Biochemist: A phenylalanine stands out from a loop at this site, beside helices rich in lysine and histidine. It belongs to our target, 2,4-dihydroxyhept-2-ene-1,7-dioic acid aldolase from Rhodobacterales.

The target sequence is: MLTASAYLETANGSKYLQQLCKHFAHKVPVEYDATSAKAAMPAGPATMQADENGLHMVVTAEDDATMKRAKFVFEDHLKKFAFREPFDSLDWTDGTAGEAAA

The starting minibinder, 80 residues long, is: SYNNLSPEVKKIVKKSARDFVEFLKEDIEDGEVVEVSDEEFEILFGLLSGLLVNFGYPDIDLEALYEFFKEAMKEALKEQ

Structure prediction before any mutation:
């Protein structure tokens, strides 16, 4: 299981977390509150953590192709919800998984 | 017409429209009414269509989806 994380600096971290969760909940199981989330995304489990400084996101996937889709889905949807404070892209950091992917 | 859309899709679209109106209401004062610009509508459609295409409906009729979403948003805006 590959892992990647990203952080968006924003005062609206909780707002975006909750809207992303509400949106994805139409198609996948999601558990969330104002500051934390777990979503059973098709690519693998994803989580979010919000604080006053921003939104931390973690996605997982079984291979590189699926990981690219997992990143795209999160980034694309977040960009759309954040239309009033646009950003160009998320800076994803690849983490360790069962294969020590970075 | 949007007869090409399944009942499941129609249910998701109606709920999404209500959720989008609630999202937009978080930025306005109590008692004010949400209005959706043409630009905002296109962004919201992108969220909806992206969800459906990526999560089980890759061949969805986008024209039908767009027209049904317009009606769903109109109804959600009336409910506020």
């Amino acid at each position: 299981m590959l892992t990647a994380s990203a952080y968006l600096e924003t005062a609206n971290g909780s707002k975006y977390l909750q809207q992303l969760c509400k949106h994805f909940a139409h198609k996948v199981p999601v558990e969330y509150d104002a500051t934390s989330a777990k979503a059973a995304m098709p690519a693998g489990p994803a989580t979010m953590q919000a604080d006053e400084n921003g939104l931390h996101m973690v996605v997982t996937a079984e291979d590189d192709a699926t990981m690219k889709r997992a990143k795209f889905v999160f980034e694309d949807h977040l960009k759309k919800f954040a239309f009033r404070e646009p950003f160009d892209s998320l800076d994803w950091t690849d983490g360790t998984a069962g294969e020590a992917a970075a | 017409s949007y007869n090409n859309l399944s009942p499941e899709v129609k249910k998701i679209v109606k709920k999404s429209a209500r959720d989008f109106v609630e999202f937009l209401k978080e930025d306005i004062e109590d008692g004010e009414v949400v209005e959706v610009s043409d630009e905002e509508f296109e962004i919201l459609f992108g969220l909806l269509s992206g969800l459906l295409v990526n999560f089980g409906y890759p061949d969805i009729d986008l024209e039908a989806l767009y027209e049904f979403f317009k009606e769903a948003m109109k109804e959600a805006l009336k409910e506020q």

Structural biologist: That is the target's Phe83, at one end of a surface covered by the binder's first two helices and the following loop. Every structure and outcome here, however believable, is computed rather than measured.

Biochemist: The first round makes E26D and L47E. The binder's Glu26 grazes the target's Lys15 and Gln19, while Leu47 rests against its His77, Lys80 and Phe81, with a backbone hydrogen bond to His23. Would this variant improve our hit?

Structural biologist: No, a large setback is predicted, with no reliable placement of the binder. Charge probably suits the leucine's enclosed position poorly, though either change could contribute.

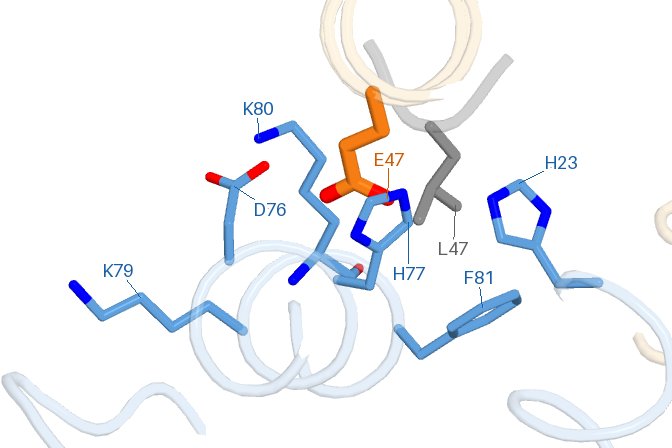
L47E overlaid on the earlier pose, with the old side chain gray, the new orange, and target residues including His23, His77 and Phe81 blue. These views use one predicted model apiece and draw its polar contacts as dashes; the text follows the consensus of the predictions, so the two can differ.

Biochemist: Next come F23L and D27E in the first helix. Phe23 lies against the target's Lys15, Gln19 and Phe81, and Asp27 forms salt bridges with its Lys15 and Arg84. Weaker or stronger than the start?

Structural biologist: Much weaker, the prediction says, and no convincing complex emerges. Both changes preserve chemical character, so size and reach may matter at one or both positions.

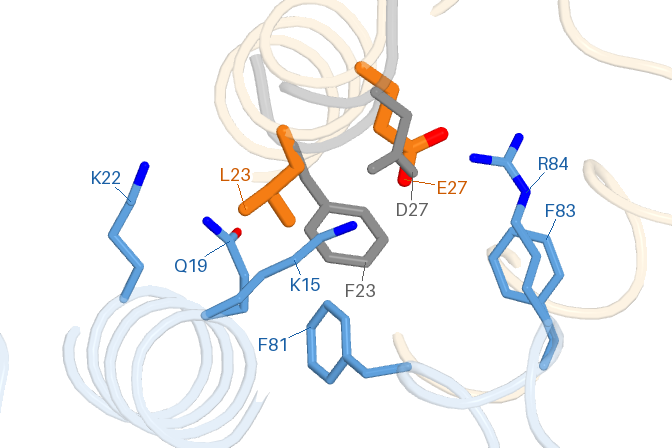
F23L and D27E on the earlier pose, near target Lys15, Gln19, Phe81 and Arg84.

Biochemist: What about D27Y alone, replacing that same salt-bridging aspartate? Worth it?

Structural biologist: Probably not; binding is predicted to fall sharply. The binder's position becomes uncertain, plausibly because a bulky, neutral ring cannot form salt bridges with the two positive side chains.

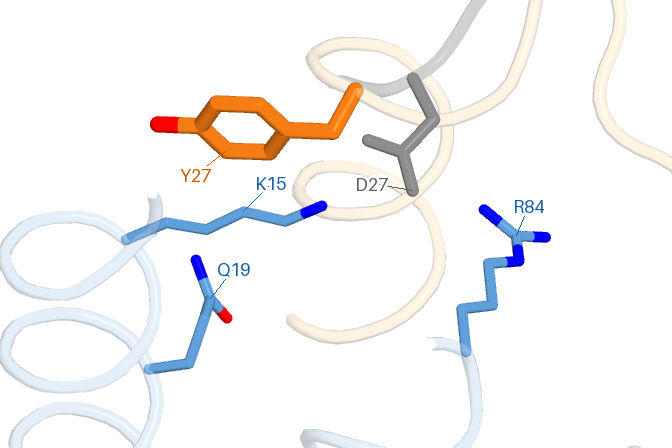
D27Y on the earlier pose, beside target Lys15, Gln19 and Arg84.

Biochemist: The binder's loop residue Phe55 nestles among the target's Lys27, Val28, Met41, Pro42 and Val73. If I order F55D, should I expect better or worse binding?

Structural biologist: Expect far worse. There is no dependable structure, but aspartate would presumably shed water at great cost to enter that greasy pocket, and fill it poorly.

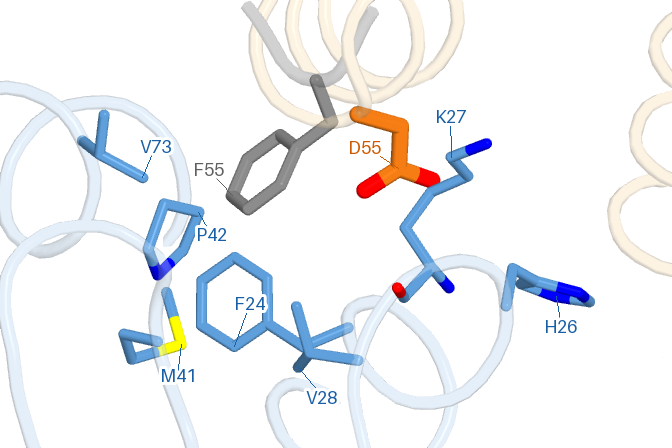
F55D on the earlier pose, among target Lys27, Val28, Met41, Pro42 and Val73.

Biochemist: In the same loop, Tyr57 only brushes the target's Lys27. Would switching to Y57H improve things?

Structural biologist: Yes, a large improvement is predicted. His57 hydrogen-bonds to Lys27, perhaps because the smaller ring puts an acceptor at the right distance. The binder's Asp19 loses its hydrogen bond to target His26, yet this becomes the best design so far.

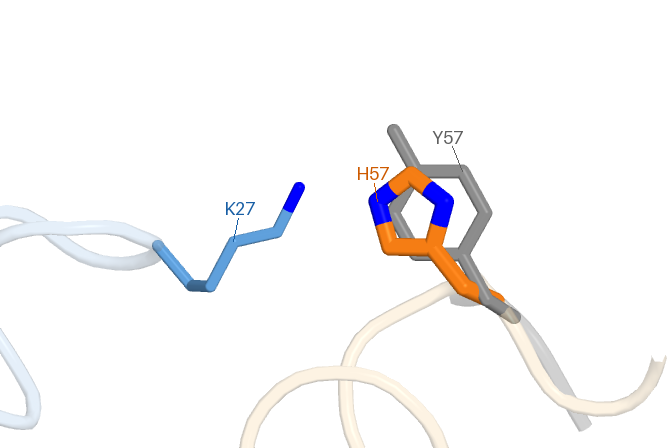
Y57H beside the target's Lys27.

Biochemist: On that design, L47Q and H57A replace the leucine against target His23, His77, Lys80 and Phe81, and the histidine bonded to Lys27. Weaker or stronger?

Structural biologist: Much weaker binding is predicted, with no trustworthy pose. Alanine cannot make that hydrogen bond, and glutamine is probably too polar for the leucine's place, but their effects cannot be separated.

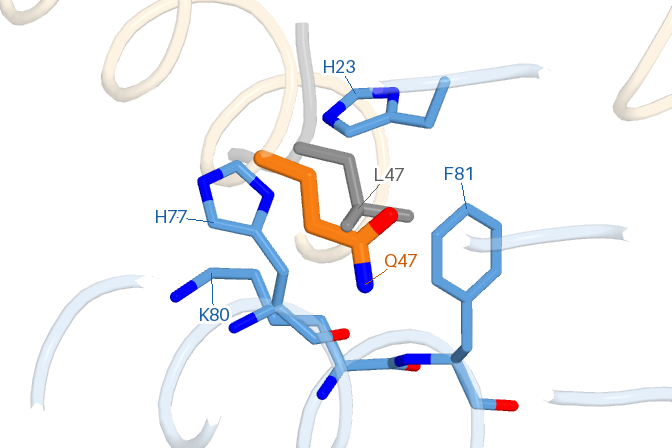
L47Q on the earlier pose, with target His23, His77, Lys80 and Phe81.

Biochemist: Glu40, in the binder's second helix, leans on the target's Phe83 and forms a salt bridge with Arg84. Is E40N worthwhile?

Structural biologist: Probably not; a steep loss is predicted, and the binding arrangement is unresolved. Being shorter and neutral, asparagine would give up the charge pair and probably some contact with the ring.

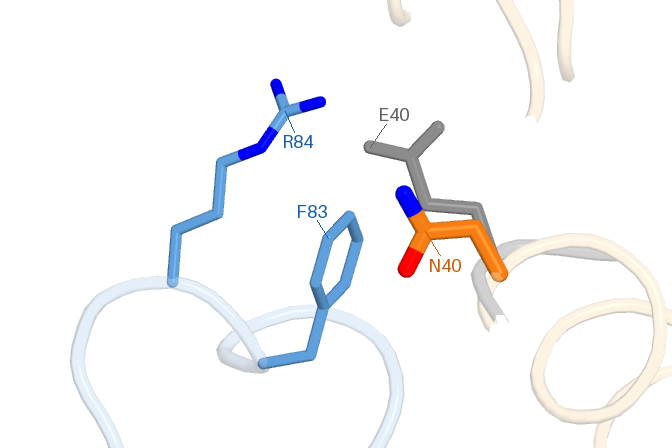
E40N on the earlier pose, near target Phe83 and Arg84.

Biochemist: The binder's Gly50 hardly reaches the target's His77. Would G50D bind better or worse than the best design so far?

Structural biologist: Better; predicted binding improves. Asp50 forms a salt bridge with target Lys80, which apparently outweighs the nearby negative charge of target Asp76. It is carried forward with His57.

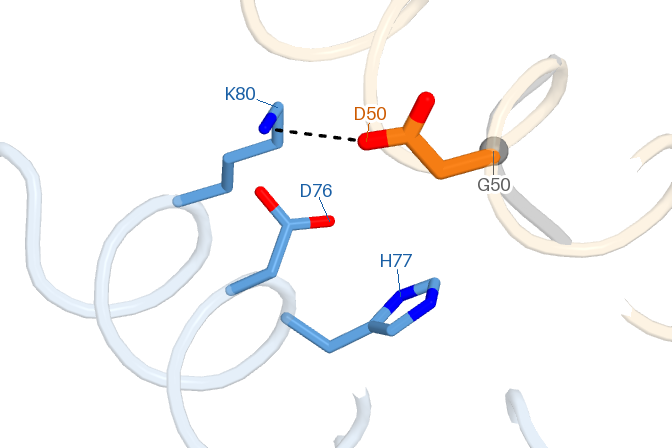
G50D with the target's Asp76, His77 and Lys80.

Biochemist: Now F23T with L51H. Phe23 contacts target Lys15, Gln19, Phe81 and Phe83, while Leu51 sits against target His23, Phe24, His26 and Lys27. Would that swap improve our hit?

Structural biologist: No, it is a major predicted setback, without a credible complex. Two hydrophobic side chains turn polar together, probably undermining the packing against the target's rings.

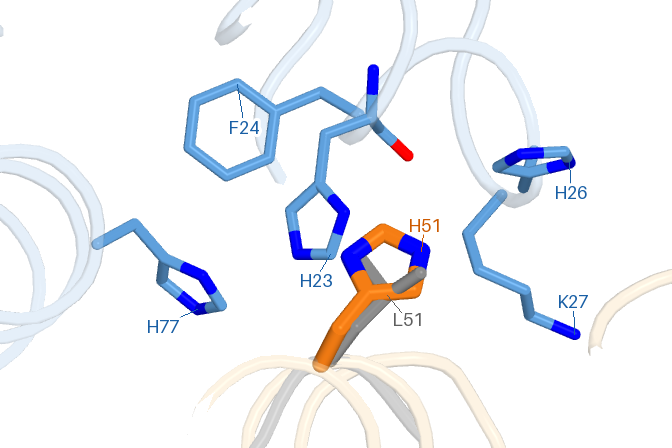
L51H on the earlier pose, facing target His23, Phe24, His26 and Lys27.

Biochemist: This round combines D27Y and H57Y. Asp27 still bridges target Lys15 and Arg84, and His57 bonds to target Lys27. Weaker or stronger?

Structural biologist: Far weaker, as modelled. Tyr27 touches Arg84 but makes neither salt bridge, and Tyr57 merely skims Lys27. The binder's Phe55 gains a backbone hydrogen bond to that lysine, apparently too little compensation. The earlier single changes suggest both tyrosines contribute.

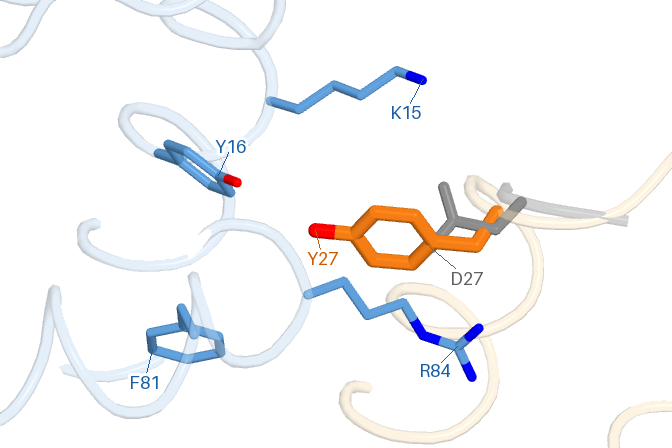
D27Y among the target's Lys15, Tyr16, Phe81 and Arg84.

Biochemist: I'm thinking about L47Y, where leucine meets target His77, Lys80 and Phe81. Worth it?

Structural biologist: Probably not; predicted binding drops heavily, and no clear pose remains. Tyrosine may be too large or too polar at its tip. Together with the glutamate and glutamine variants, that suggests a preference for something compact and nonpolar.

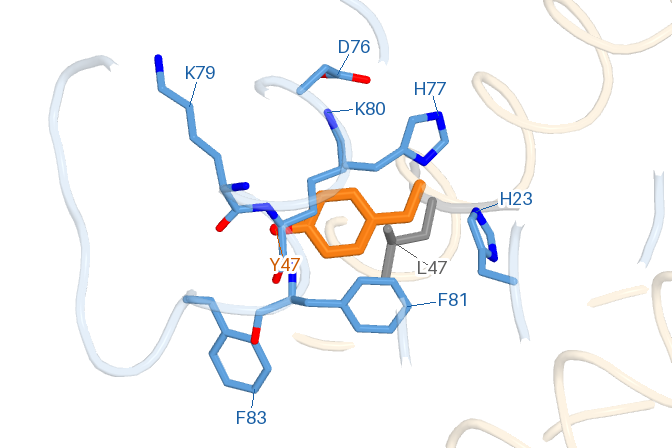
L47Y on the earlier pose, near target His23, His77, Lys80 and Phe81.

Biochemist: Suppose I order E42K with H57E. Glu42 has no consistent target contact, and His57 has its bond to target Lys27. Better or worse?

Structural biologist: Worse; binding is expected to drop. Despite its complementary charge, Glu57 scarcely reaches Lys27, and the binder's Glu8 loses its salt bridge to that lysine. Geometry may matter more than charge here, although E42K could also contribute.

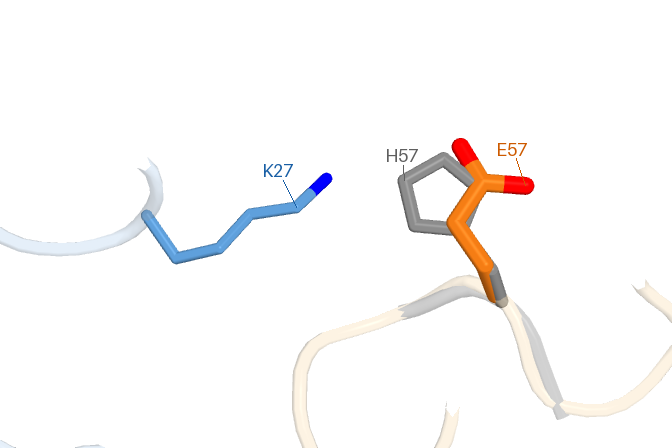
H57E beside the target's Lys27.

Biochemist: F23S and F55I replace two binder rings. Phe23 lies against target Lys15, Gln19, Phe81 and Phe83, and Phe55 among target Phe24, Lys27, Val28, Met41, Pro42 and Val73. Would this pair improve our hit?

Structural biologist: No, a severe setback is predicted, and the binder cannot be placed with confidence. Serine offers little packing surface, and isoleucine, though hydrophobic, may not fill the pocket as a ring does. Either or both could be responsible.

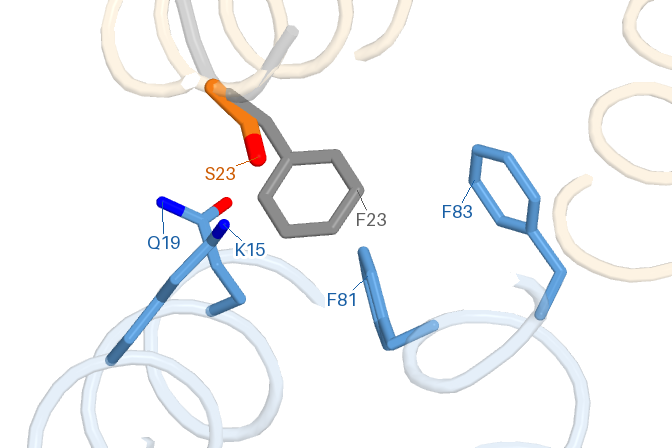
F23S on the earlier pose, near target Lys15, Gln19, Phe81 and Phe83.

Biochemist: The binder's Lys25, in the first helix, makes no lasting contact with the target. Would K25R bind more weakly or more strongly?

Structural biologist: Neither; predicted binding is roughly equal, probably because arginine keeps the charge and also stays off the target. Elsewhere, binder Glu22 gains a salt bridge to target Lys22 and binder Glu26 meets target Lys15, without evident benefit. Lys25 stays.

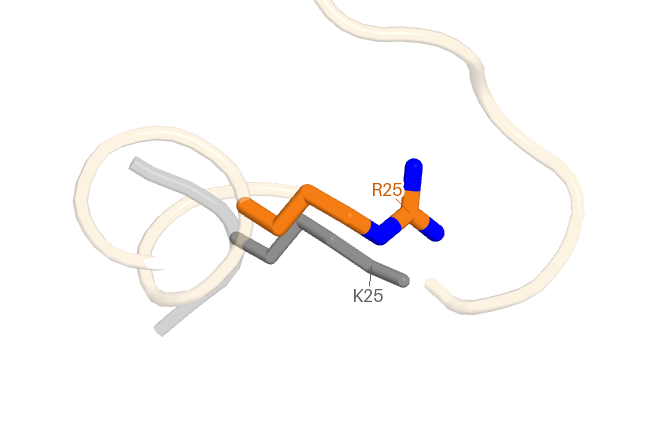
K25R, with no target residue near enough to draw.

Biochemist: Leu48, in the binder's second helix, only just touches the target's His23. Is L48E worth making?

Structural biologist: Probably not; a large fall in binding is predicted. Glu48 is just as marginal a contact, but binder Glu8 loses its bridge to target Lys27, and binder Ser16 and Leu51 lose their hold on target His26. The leucine may support the binder's own helix packing.

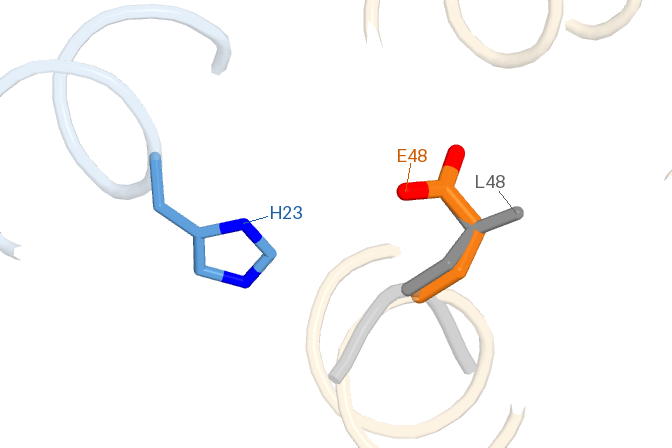
L48E near the target's His23.

Biochemist: What about K15L with E63K? The binder's Lys15 rests on target His26, while Glu63, in the third helix, has no regular target partner. Better or worse?

Structural biologist: Better; a gain is predicted, and both changes are kept. Leu15 also rests on His26 and may suit the ring better, but the contacts don't settle the cause. Binder Ser16, Phe20 and Phe23 actually lose interactions with target His26, Phe81 and Lys15, respectively.

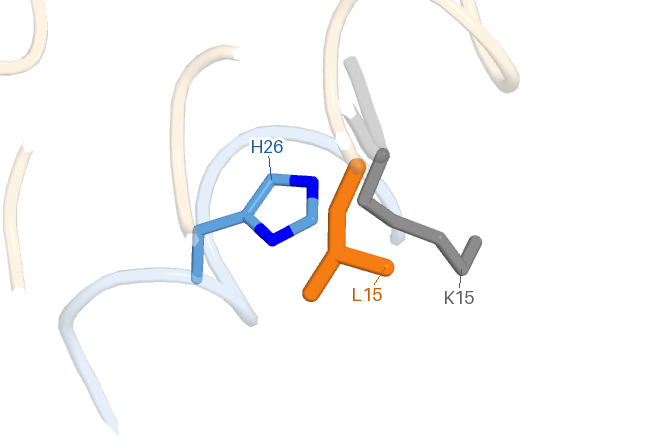
K15L against the target's His26.

Biochemist: Then L15K and L62K change that leucine on target His26 and a third-helix leucine with no stable target contact. Would they improve on the best design so far?

Structural biologist: No, predicted binding is far worse. The restored lysine still touches His26, but binder Asp19 loses its hydrogen bond there, plus its packing and salt bridge with target Lys22. Binder Phe23 and Glu26 gain contact with target Lys15, and binder Leu24 with target Phe83. L62K might disturb the fold, though neither change is isolated.

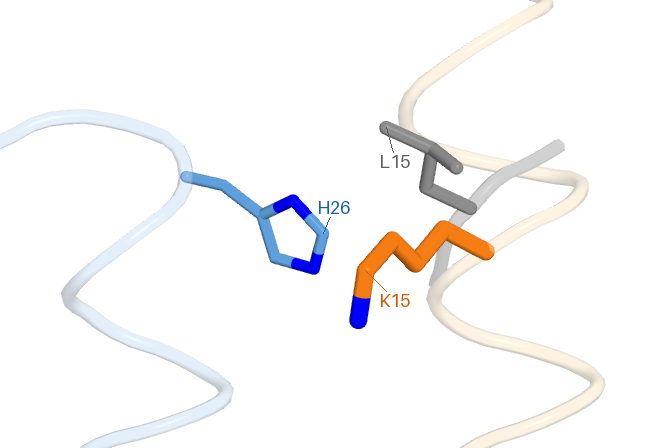
L15K against the target's His26.

Biochemist: Which design comes out best overall?

Structural biologist: The one carrying K15L, G50D, Y57H and E63K. It is predicted to bind far better than the start, with a confidently modelled interface.

Its sequence is: SYNNLSPEVKKIVKLSARDFVEFLKEDIEDGEVVEVSDEEFEILFGLLSDLLVNFGHPDIDLKALYEFFKEAMKEALKEQ

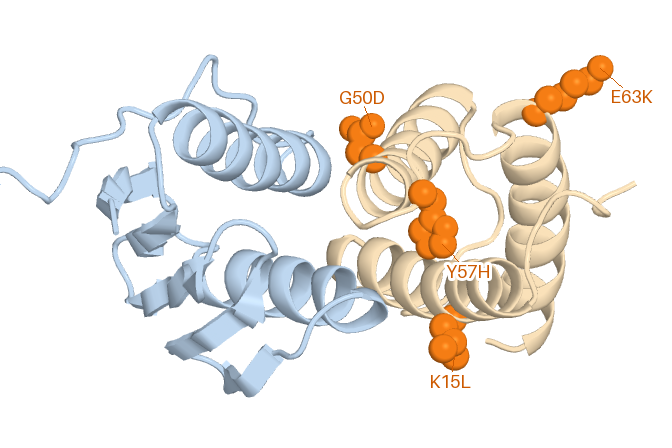
The whole final complex, with the target pale blue, the binder pale orange, and side chains that differ from the start as orange spheres.

Biochemist: So what does this target want from a binder?

Structural biologist: The predictions favor hydrophobic packing bordered by partners for the target's positive charges. For packing, that means the binder's Phe55 in the pocket around target Val28, Met41 and Val73, and a compact Leu47 against target His77 and Phe81. Binder Phe23 and Leu51 also appear important, though they change only alongside other residues.

Around these, the predictions favor binder Asp27 facing target Lys15 and Arg84, Glu40 facing target Arg84, Asp50 facing target Lys80, and His57 hydrogen-bonding to target Lys27. Binder Leu15 and Lys63 are favored as a pair, with their separate roles unknown.

They argue against removing the charges at binder positions 27 and 40, putting polar side chains into the packing positions, or giving position 47 a bulky tyrosine. They also suggest caution about placing charges at binder Leu48 or Leu62, which make little or no target contact but may hold the binder in shape.